# Reshaping a nanobody against a cyanovirin-N domain protein

An aspartate in a loop, next to a patch of isoleucine, valine and phenylalanine side chains, marked the site on our target, a cyanovirin-N domain-containing protein from Hypholoma sublateritium. The binder was a nanobody. Every structure here was computed, and the effect of each change was inferred from those predictions, not measured.

Target sequence: MQLTTTFIAVFATAFAAFRGAEAQGFGVTCTNPVLSGSILTATCGNGHGGQTNSALDLNACVGLSGGNLVCQSNGDFLAHGCTGCSLIDVVISCDCPGFTFITLDECVTNDFGLLTCS

Starting nanobody: QVQLQESGGGVVGPGGSLRLACAFSGRISSRLIIAWFRQTPGEERDFVAAISLRNGQTSYGDFVEGRFTITRDNAKNTVNLQMNFLKPEDTADYYCAALQRLGPGERTPYWGQGTQVTVSS

The two are predicted to dock like this:
Amino acid sequence: MQLTTTFIAVFATAFAAFRGAEAQGFGVTCTNPVLSGSILTATCGNGHGGQTNSALDLNACVGLSGGNLVCQSNGDFLAHGCTGCSLIDVVISCDCPGFTFITLDECVTNDFGLLTCS
Amino acid sequence: QVQLQESGGGVVGPGGSLRLACAFSGRISSRLIIAWFRQTPGEERDFVAAISLRNGQTSYGDFVEGRFTITRDNAKNTVNLQMNFLKPEDTADYYCAALQRLGPGERTPYWGQGTQVTVSS
Repeated sequence: MQLTTTFIAVFATAFAAFRGAEAQGFGVTCTNPVLSGSILTATCGNGHGGQTNSALDLNACVGLSGGNLVCQSNGDFLAHGCTGCSLIDVVISCDCPGFTFITLDECVTNDFGLLTCS
Repeated sequence: QVQLQESGGGVVGPGGSLRLACAFSGRISSRLIIAWFRQTPGEERDFVAAISLRNGQTSYGDFVEGRFTITRDNAKNTVNLQMNFLKPEDTADYYCAALQRLGPGERTPYWGQGTQVTVSS
């Protein structure tokens, strides 16, 4: 007996059709962002009058290019030597090994209550 | 573009206090962060403190150890760094920086010209 769970992709496609008018950075509709290691957590509005606590591994969204933090799919910024990362508001900063920062609204969006890479 | 002007540097004895100010003007993001860095000759700039102009959230470098306080004066568009219990190792050029990116290709951070702090032994 083989359990196949590919039906999630169908539902994600349906929800994507409702997202198009609200593609803004997560900081517009999320509160209380916290960084722990590479994990961003926040409380995000779900588009239906409620809120969702969501977590996202920023290694999936953030990389390093020319000594600068950049939005990059599977960028693995911590594997490129970034240390001492902190979050103020929606801005992450690290030593990589020089000081660099990026505004996470450029890399992260709120998808109906879920933090996702842009 | 943002413009930054630091002031308040000077000479003080060990254990003394100084208050630095960073006046900012020009094009500013609602997400602007004002930060202080310091630099001694031959070294890279060290993070001192930062404050978000959107929500007032602050962060401090580990070496601060509760001795410095960053605050915002909304009425004067300034960010202040109160430095207490100064030690000779706090001697450095202190730079205000604006952490924002208003458009593609913008050079960041924006740096002020610096103000010298000297703690004489």

Numbering runs sequentially along each chain and follows no antibody scheme. In the starting model, that aspartate, D89, was held by the binder's CDR2 residues S52, R54 and Q57. The binder's I33 lay against target I88 and V91, while its F37, L99, T108 and P109 covered the target's phenylalanine pair, F99 and F101. The binder's R31 and R101 formed salt bridges to target D105 and E106, respectively. Changes always refer to the binder.

## S52L and Q57N

In CDR2, S52 hydrogen-bonded to target D89, while Q57 lay against target I88 and bonded to the D89 backbone. The predicted consequence of changing both was a large loss in complex formation. The mutant could not be placed reliably on the target. Leucine may have crowded the aspartate, or the shorter asparagine may have fallen short of the backbone.

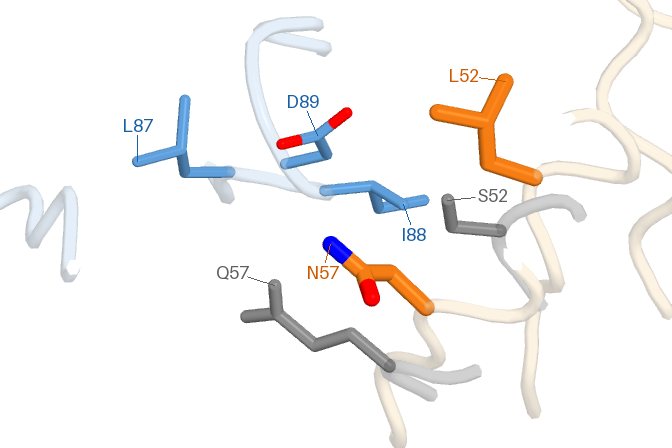
S52L and Q57N near target L87, I88 and D89, with old side chains gray, new ones orange and target residues blue. Throughout, dashed lines are the polar contacts of just the one model drawn; the text follows the consensus of the predictions, so the two can differ.

## R54Y

R54, also in CDR2, formed a salt bridge with target D89. When tyrosine was introduced there, predicted binding weakened, and no dependable pose emerged. Tyrosine can donate a hydrogen bond but carries no positive charge, so the aspartate probably missed its charged partner.

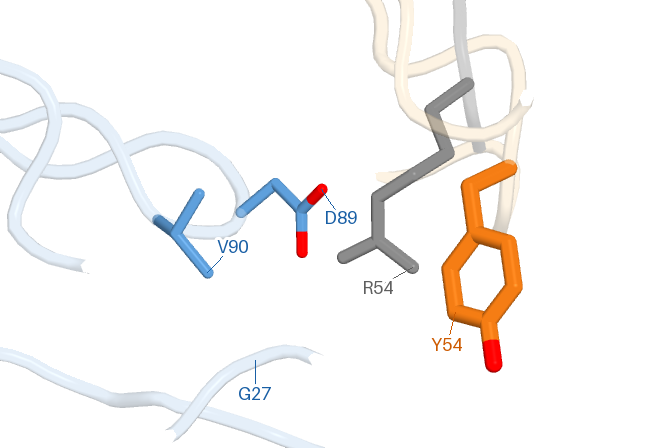
R54Y beside target G27, D89 and V90.

## R54E and T58I

This mutant reversed the charge of R54, the partner of target D89, and replaced T58, which only grazed target I88. It was predicted to underperform the best design so far by a wide margin, and its placement was uncertain. Repulsion between glutamate and aspartate is the natural suspect, although T58I may have contributed.

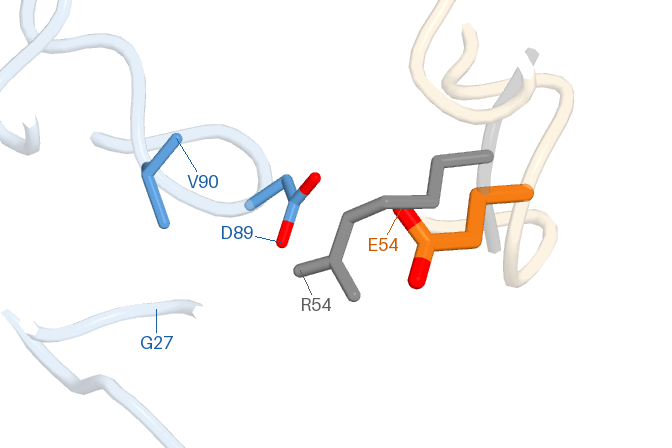
R54E beside target G27, D89 and V90.

## L99Q

The binder's L99, in CDR3, rested against target F99 and F101. Glutamine there brought a large loss in predicted complex formation, with no convincing pose. A polar amide is costly to bury against aromatic rings and was presumably a poor substitute for leucine's hydrocarbon.

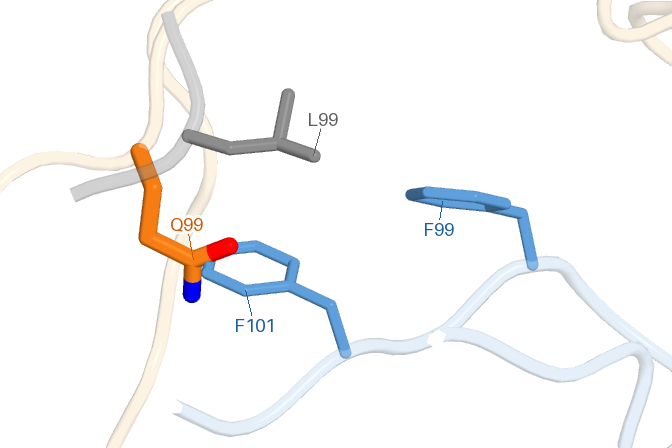
L99Q near target F99 and F101, with the mutant laid onto the earlier design's pose.

## T58Y and P109F

T58 in CDR2 lay at the fringe of target I88, and P109 in CDR3 sat against target F101. When both became aromatic, predicted binding was greatly weakened and the pose was unresolved. Phenylalanine might seem a good partner for F101, but it needs more room than proline and restrains the backbone less. The tyrosine could also have been responsible.

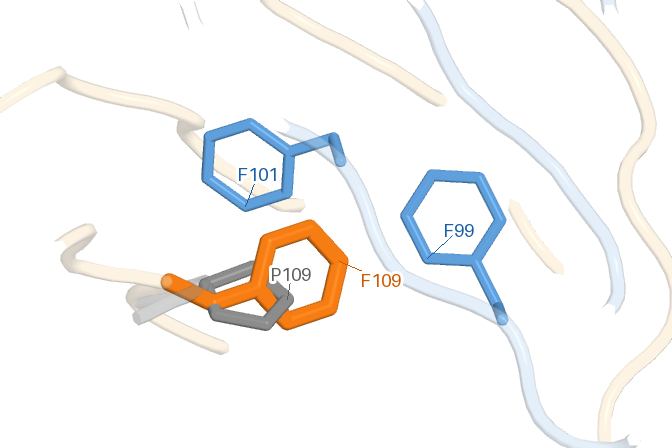
P109F near target F99 and F101, with the mutant laid onto the earlier design's pose.

## G105N and R107H

Neither G105 nor R107, both in CDR3, had a consistent contact with the target. The double mutant was predicted to outperform the starting nanobody and became the best design so far.

H107 now lay against target N68, while its backbone hydrogen-bonded to target T100 and to the backbone of target F101. N105 still had no regular partner. The pair may have helped CDR3 settle along the strand carrying F101, but neither change can be credited alone.

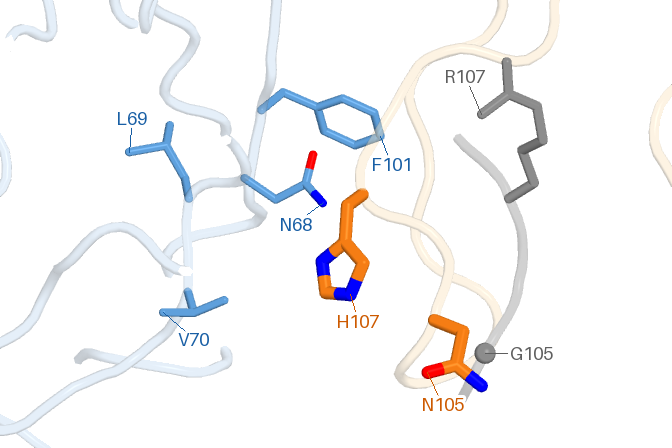
G105N and R107H near target N68, L69, V70 and F101, with the old binder laid onto the new pose.

## Q57L and T108W

Q57 still touched target I88 and bonded to the D89 backbone, while T108 in CDR3 now only brushed target N68 and F101. The computed consequence of this pair of changes was a large loss, and no trustworthy pose remained. Leucine cannot make glutamine's side-chain hydrogen bond, and tryptophan may have been too bulky beside H107.

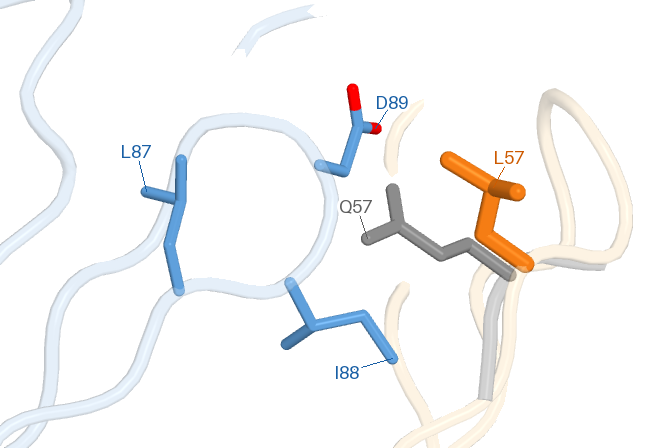
Q57L beside target L87, I88 and D89.

## R31N and R54F

By now R31, in CDR1, touched target G27 and formed salt bridges with target D89 and D105, while R54 also paired with D89. When both arginines were replaced, predicted binding fell sharply and the complex became ill-defined. Removing positive charge from this acidic part of the site was a likely cause, consistent with R54Y, though the share due to R31N is unknown.

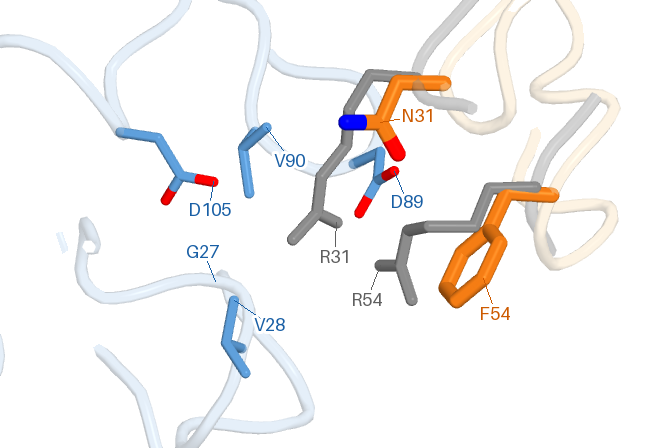
R31N and R54F among target G27, V28, D89, V90 and D105.

## S59G and P109K

S59 in CDR2 lightly touched target S86 and I88, and P109 lay against target F99 and F101. The mutant ranked far below the best design so far in predicted binding and had no secure pose. Lysine would bring a charge to a hydrophobic patch, while glycine could loosen the strand leaving CDR2; either might have mattered.

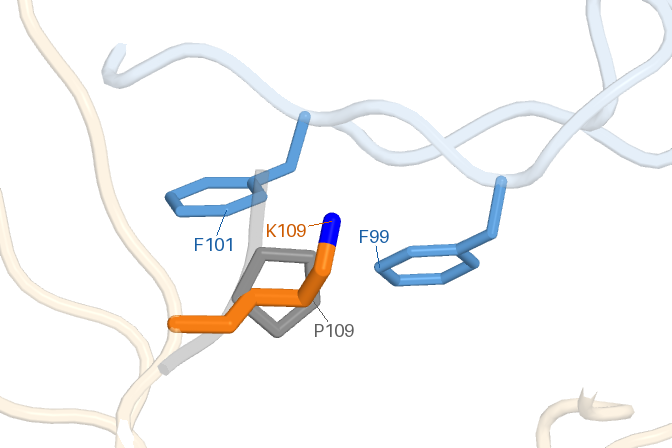
P109K beside target F99 and F101.

## S52A

S52 sat against target D89 and hydrogen-bonded to it. Removing its hydroxyl made essentially no difference to predicted complex formation, and the change was not kept. Alanine only skimmed target I88 and D89, and the binder's Q57 lost its packing with I88. The serine's hydrogen bond appeared dispensable, perhaps because the aspartate had other partners.

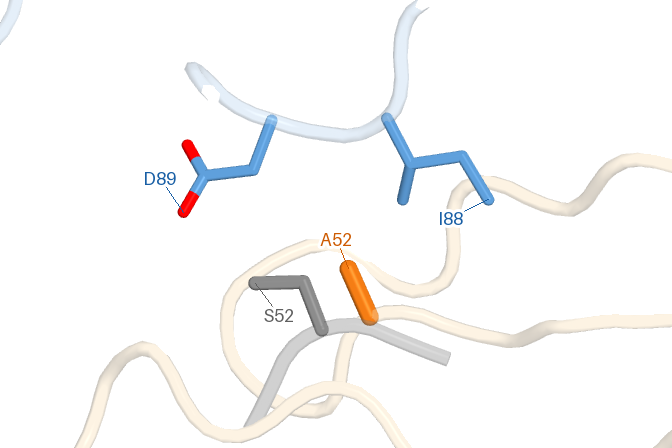
S52A beside target I88 and D89.

## H107V

H107 touched target N68 and used its backbone to bond with target T100 and F101. When valine was introduced, predicted binding was much weaker, with no reliable pose. Valine has the same backbone donor and acceptor, so the side chain evidently mattered. Its branching close to the backbone, or the absence of the ring, may have disturbed the loop's fit.

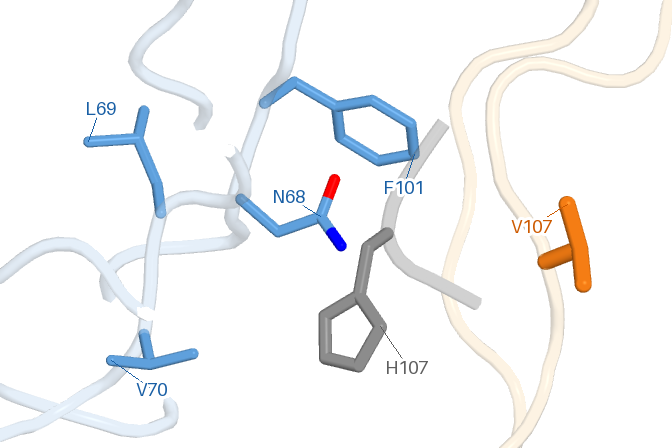
H107V near target N68, L69, V70 and F101, with the mutant laid onto the earlier design's pose.

## S59L and L99V

S59 made only glancing contact with target S86 and I88, whereas the binder's L99 engaged target F99 and F101. This mutant was predicted to underperform the best design so far.

The pose shifted. L59 packed against target S86 and I88, and framework F37 gained contact with target F101, but V99 reached only F101. The shorter side chain probably left the phenylalanine pair less well covered.

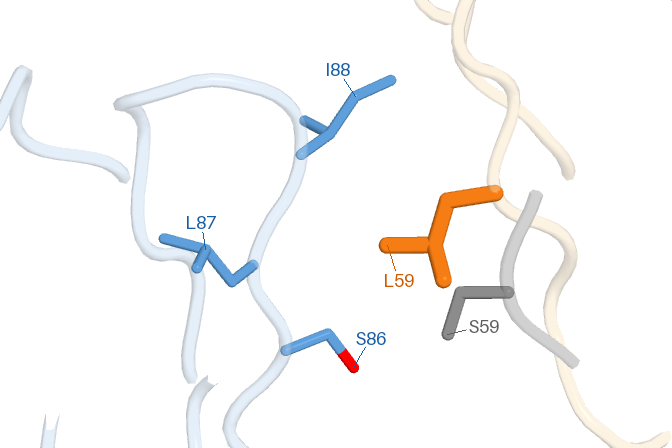
S59L beside target S86, L87 and I88.

## G56D

G56 in CDR2 had no lasting contact with the target. Aspartate there made no appreciable difference to the computed interaction and was not carried forward. It found no partner either, although the binder's Q57 lost its packing against target I88. The added charge was presumably tolerated because it stayed clear of the target.

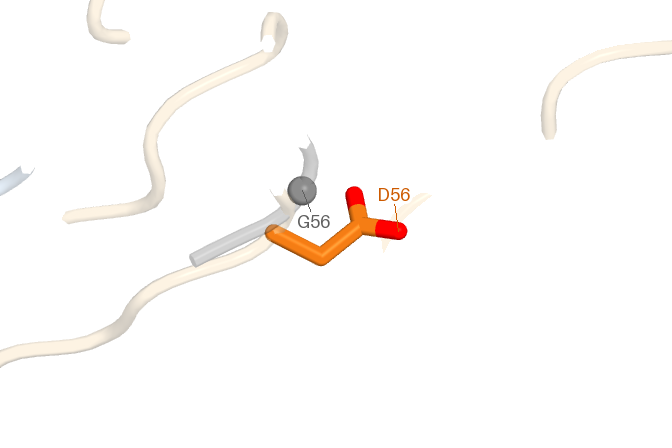
G56D, with no target residue close enough to be drawn.

## N55K

N55 in CDR2 made slight contact with target D89. When lysine was introduced, predicted binding was essentially unchanged, so asparagine stayed. K55 lay against D89 without forming a salt bridge. The binder's S59 gained packing with target I88, but Q57 lost its own, and S52 lost its hydrogen bond to D89. These exchanges may simply have cancelled out.

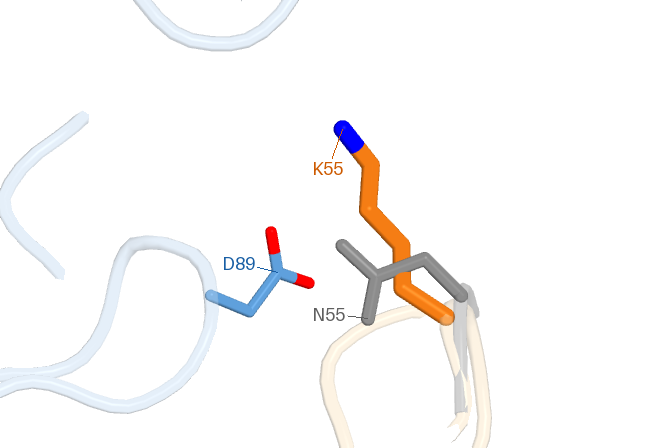
N55K beside target D89.

## R101Y

The binder's R101, in CDR3, lay along target E106 and formed a salt bridge with it. The tyrosine mutant fell short of the best design so far in predicted binding. Y101 kept the packing but lost the salt bridge, which suggests that charge mattered here beyond filling the space.

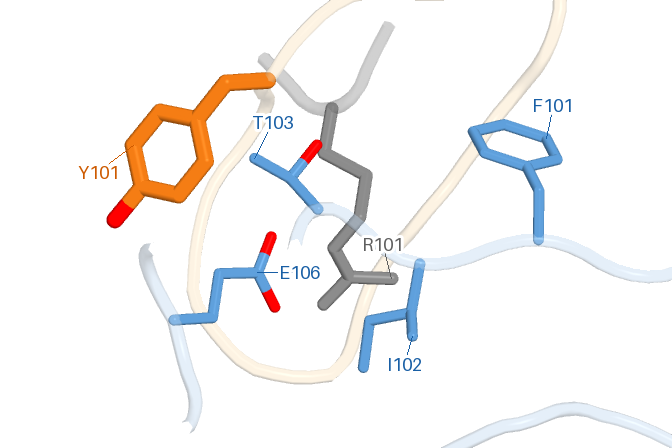
R101Y near target F101, I102, T103 and E106.

## L99V

Here the binder's L99, which spanned target F99 and F101, was shortened on its own. The predicted consequence was a large loss, with no well-defined pose. Since both valine and glutamine failed, the position seemed to need leucine's reach as well as its hydrophobicity. The milder loss with S59L present suggests that leucine at 59 had partly compensated.

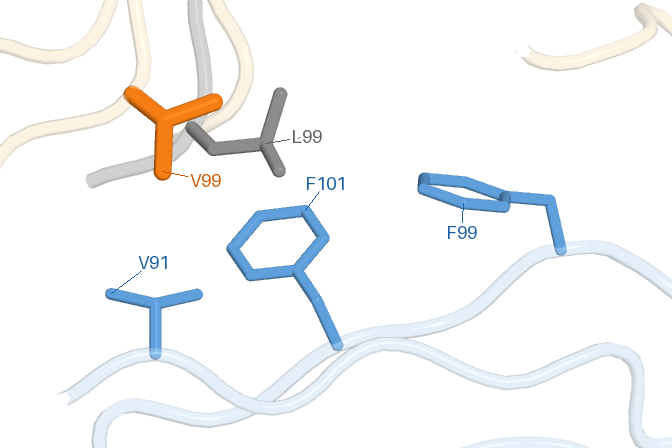
L99V beside target V91, F99 and F101.

## E106D

The binder's own E106, in CDR3, only grazed target F101. When it was shortened to aspartate, predicted binding improved, and this mutant became the best design so far. D106 touched F101 just as lightly, while the binder's R31 gained contact with target T103. The contacts do not really explain the gain; an effect on the shape of CDR3 is possible.

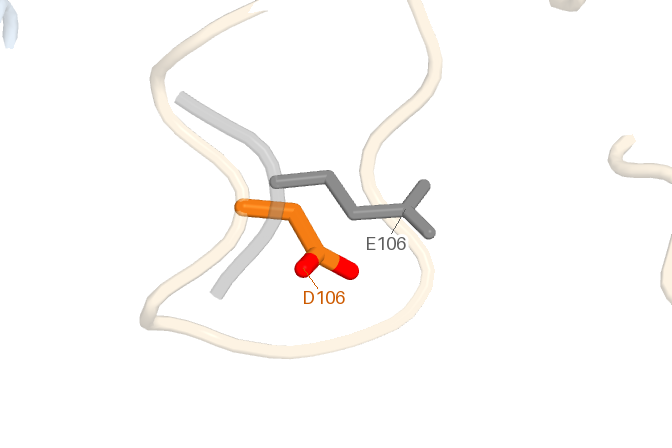
E106D, with no target residue close enough to be drawn.

## I33N and Q57K

I33 in CDR1 nestled against target I88 and V91, and Q57 touched I88 and bonded to the D89 backbone. The mutant was predicted to do far worse than the best design so far and could not be placed with confidence. Asparagine would put a polar group against hydrophobic side chains, and lysine might not reproduce glutamine's bond. The two effects could not be separated.

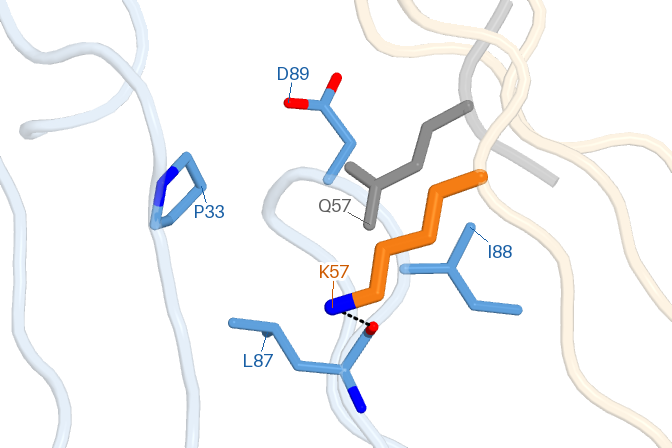
Q57K near target P33, L87, I88 and D89.

## S52G

S52 still lay against target D89 and hydrogen-bonded to it. Removing the side chain altogether gave a gain in predicted complex formation, and the change was kept.

G52 only brushed target I88, but the pose shifted. The binder's R31 regained a salt bridge with target D89, framework F47 met target F99, and S59 hydrogen-bonded to target S86. In exchange, the binder's R31 left target T103, its N55 lost a hydrogen bond to D89, and its R101 left target F101. As alanine had been neutral, the extra room or backbone freedom of glycine probably allowed the new seating.

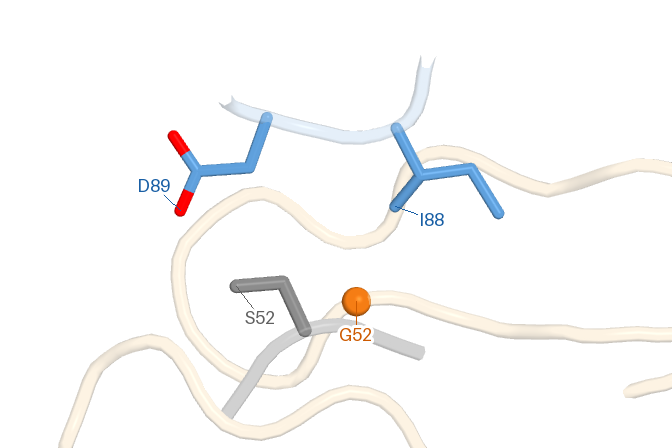
S52G beside target I88 and D89.

## What this target wants from a binder

The best design overall carried S52G, G105N, E106D and R107H. It had a confidently modelled interface and was predicted to bind far better than the starting nanobody.

Final nanobody: QVQLQESGGGVVGPGGSLRLACAFSGRISSRLIIAWFRQTPGEERDFVAAIGLRNGQTSYGDFVEGRFTITRDNAKNTVNLQMNFLKPEDTADYYCAALQRLGPNDHTPYWGQGTQVTVSS

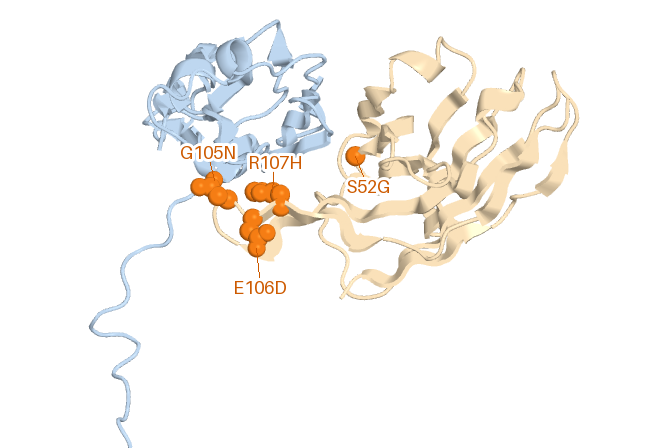
The whole final complex, with the target pale blue, the binder pale orange and side chains that differ from the start as orange spheres.

The predictions favor positive charge facing the target's acids: binder R31 and R54 at target D89, and binder R101 at target E106. Tyrosine was an inadequate substitute at both 54 and 101. Near D89 they also favor glycine at binder position 52, and keeping Q57 for its bond to the target backbone, although Q57 was only ever changed in pairs.

The hydrophobic center appears to want closely fitted nonpolar side chains. Binder I33 covered target I88 and V91, while binder F37, F47, L99 and P109 covered the target's phenylalanine pair. The clearest evidence was for leucine at 99. The predictions also favor N105, D106 and H107 in CDR3. In the final model, N105 touched target V70 and bonded to the C71 backbone, while H107 lay against target F101 and I102 and hydrogen-bonded to T103.

The predictions argue against removing those arginines, shortening the binder's L99 or making it polar, and putting valine at 107. Less certainly, since the changes came in pairs, they discourage polar residues at binder positions 33 and 109 and bulky ones at 52, 58, 108 and 109.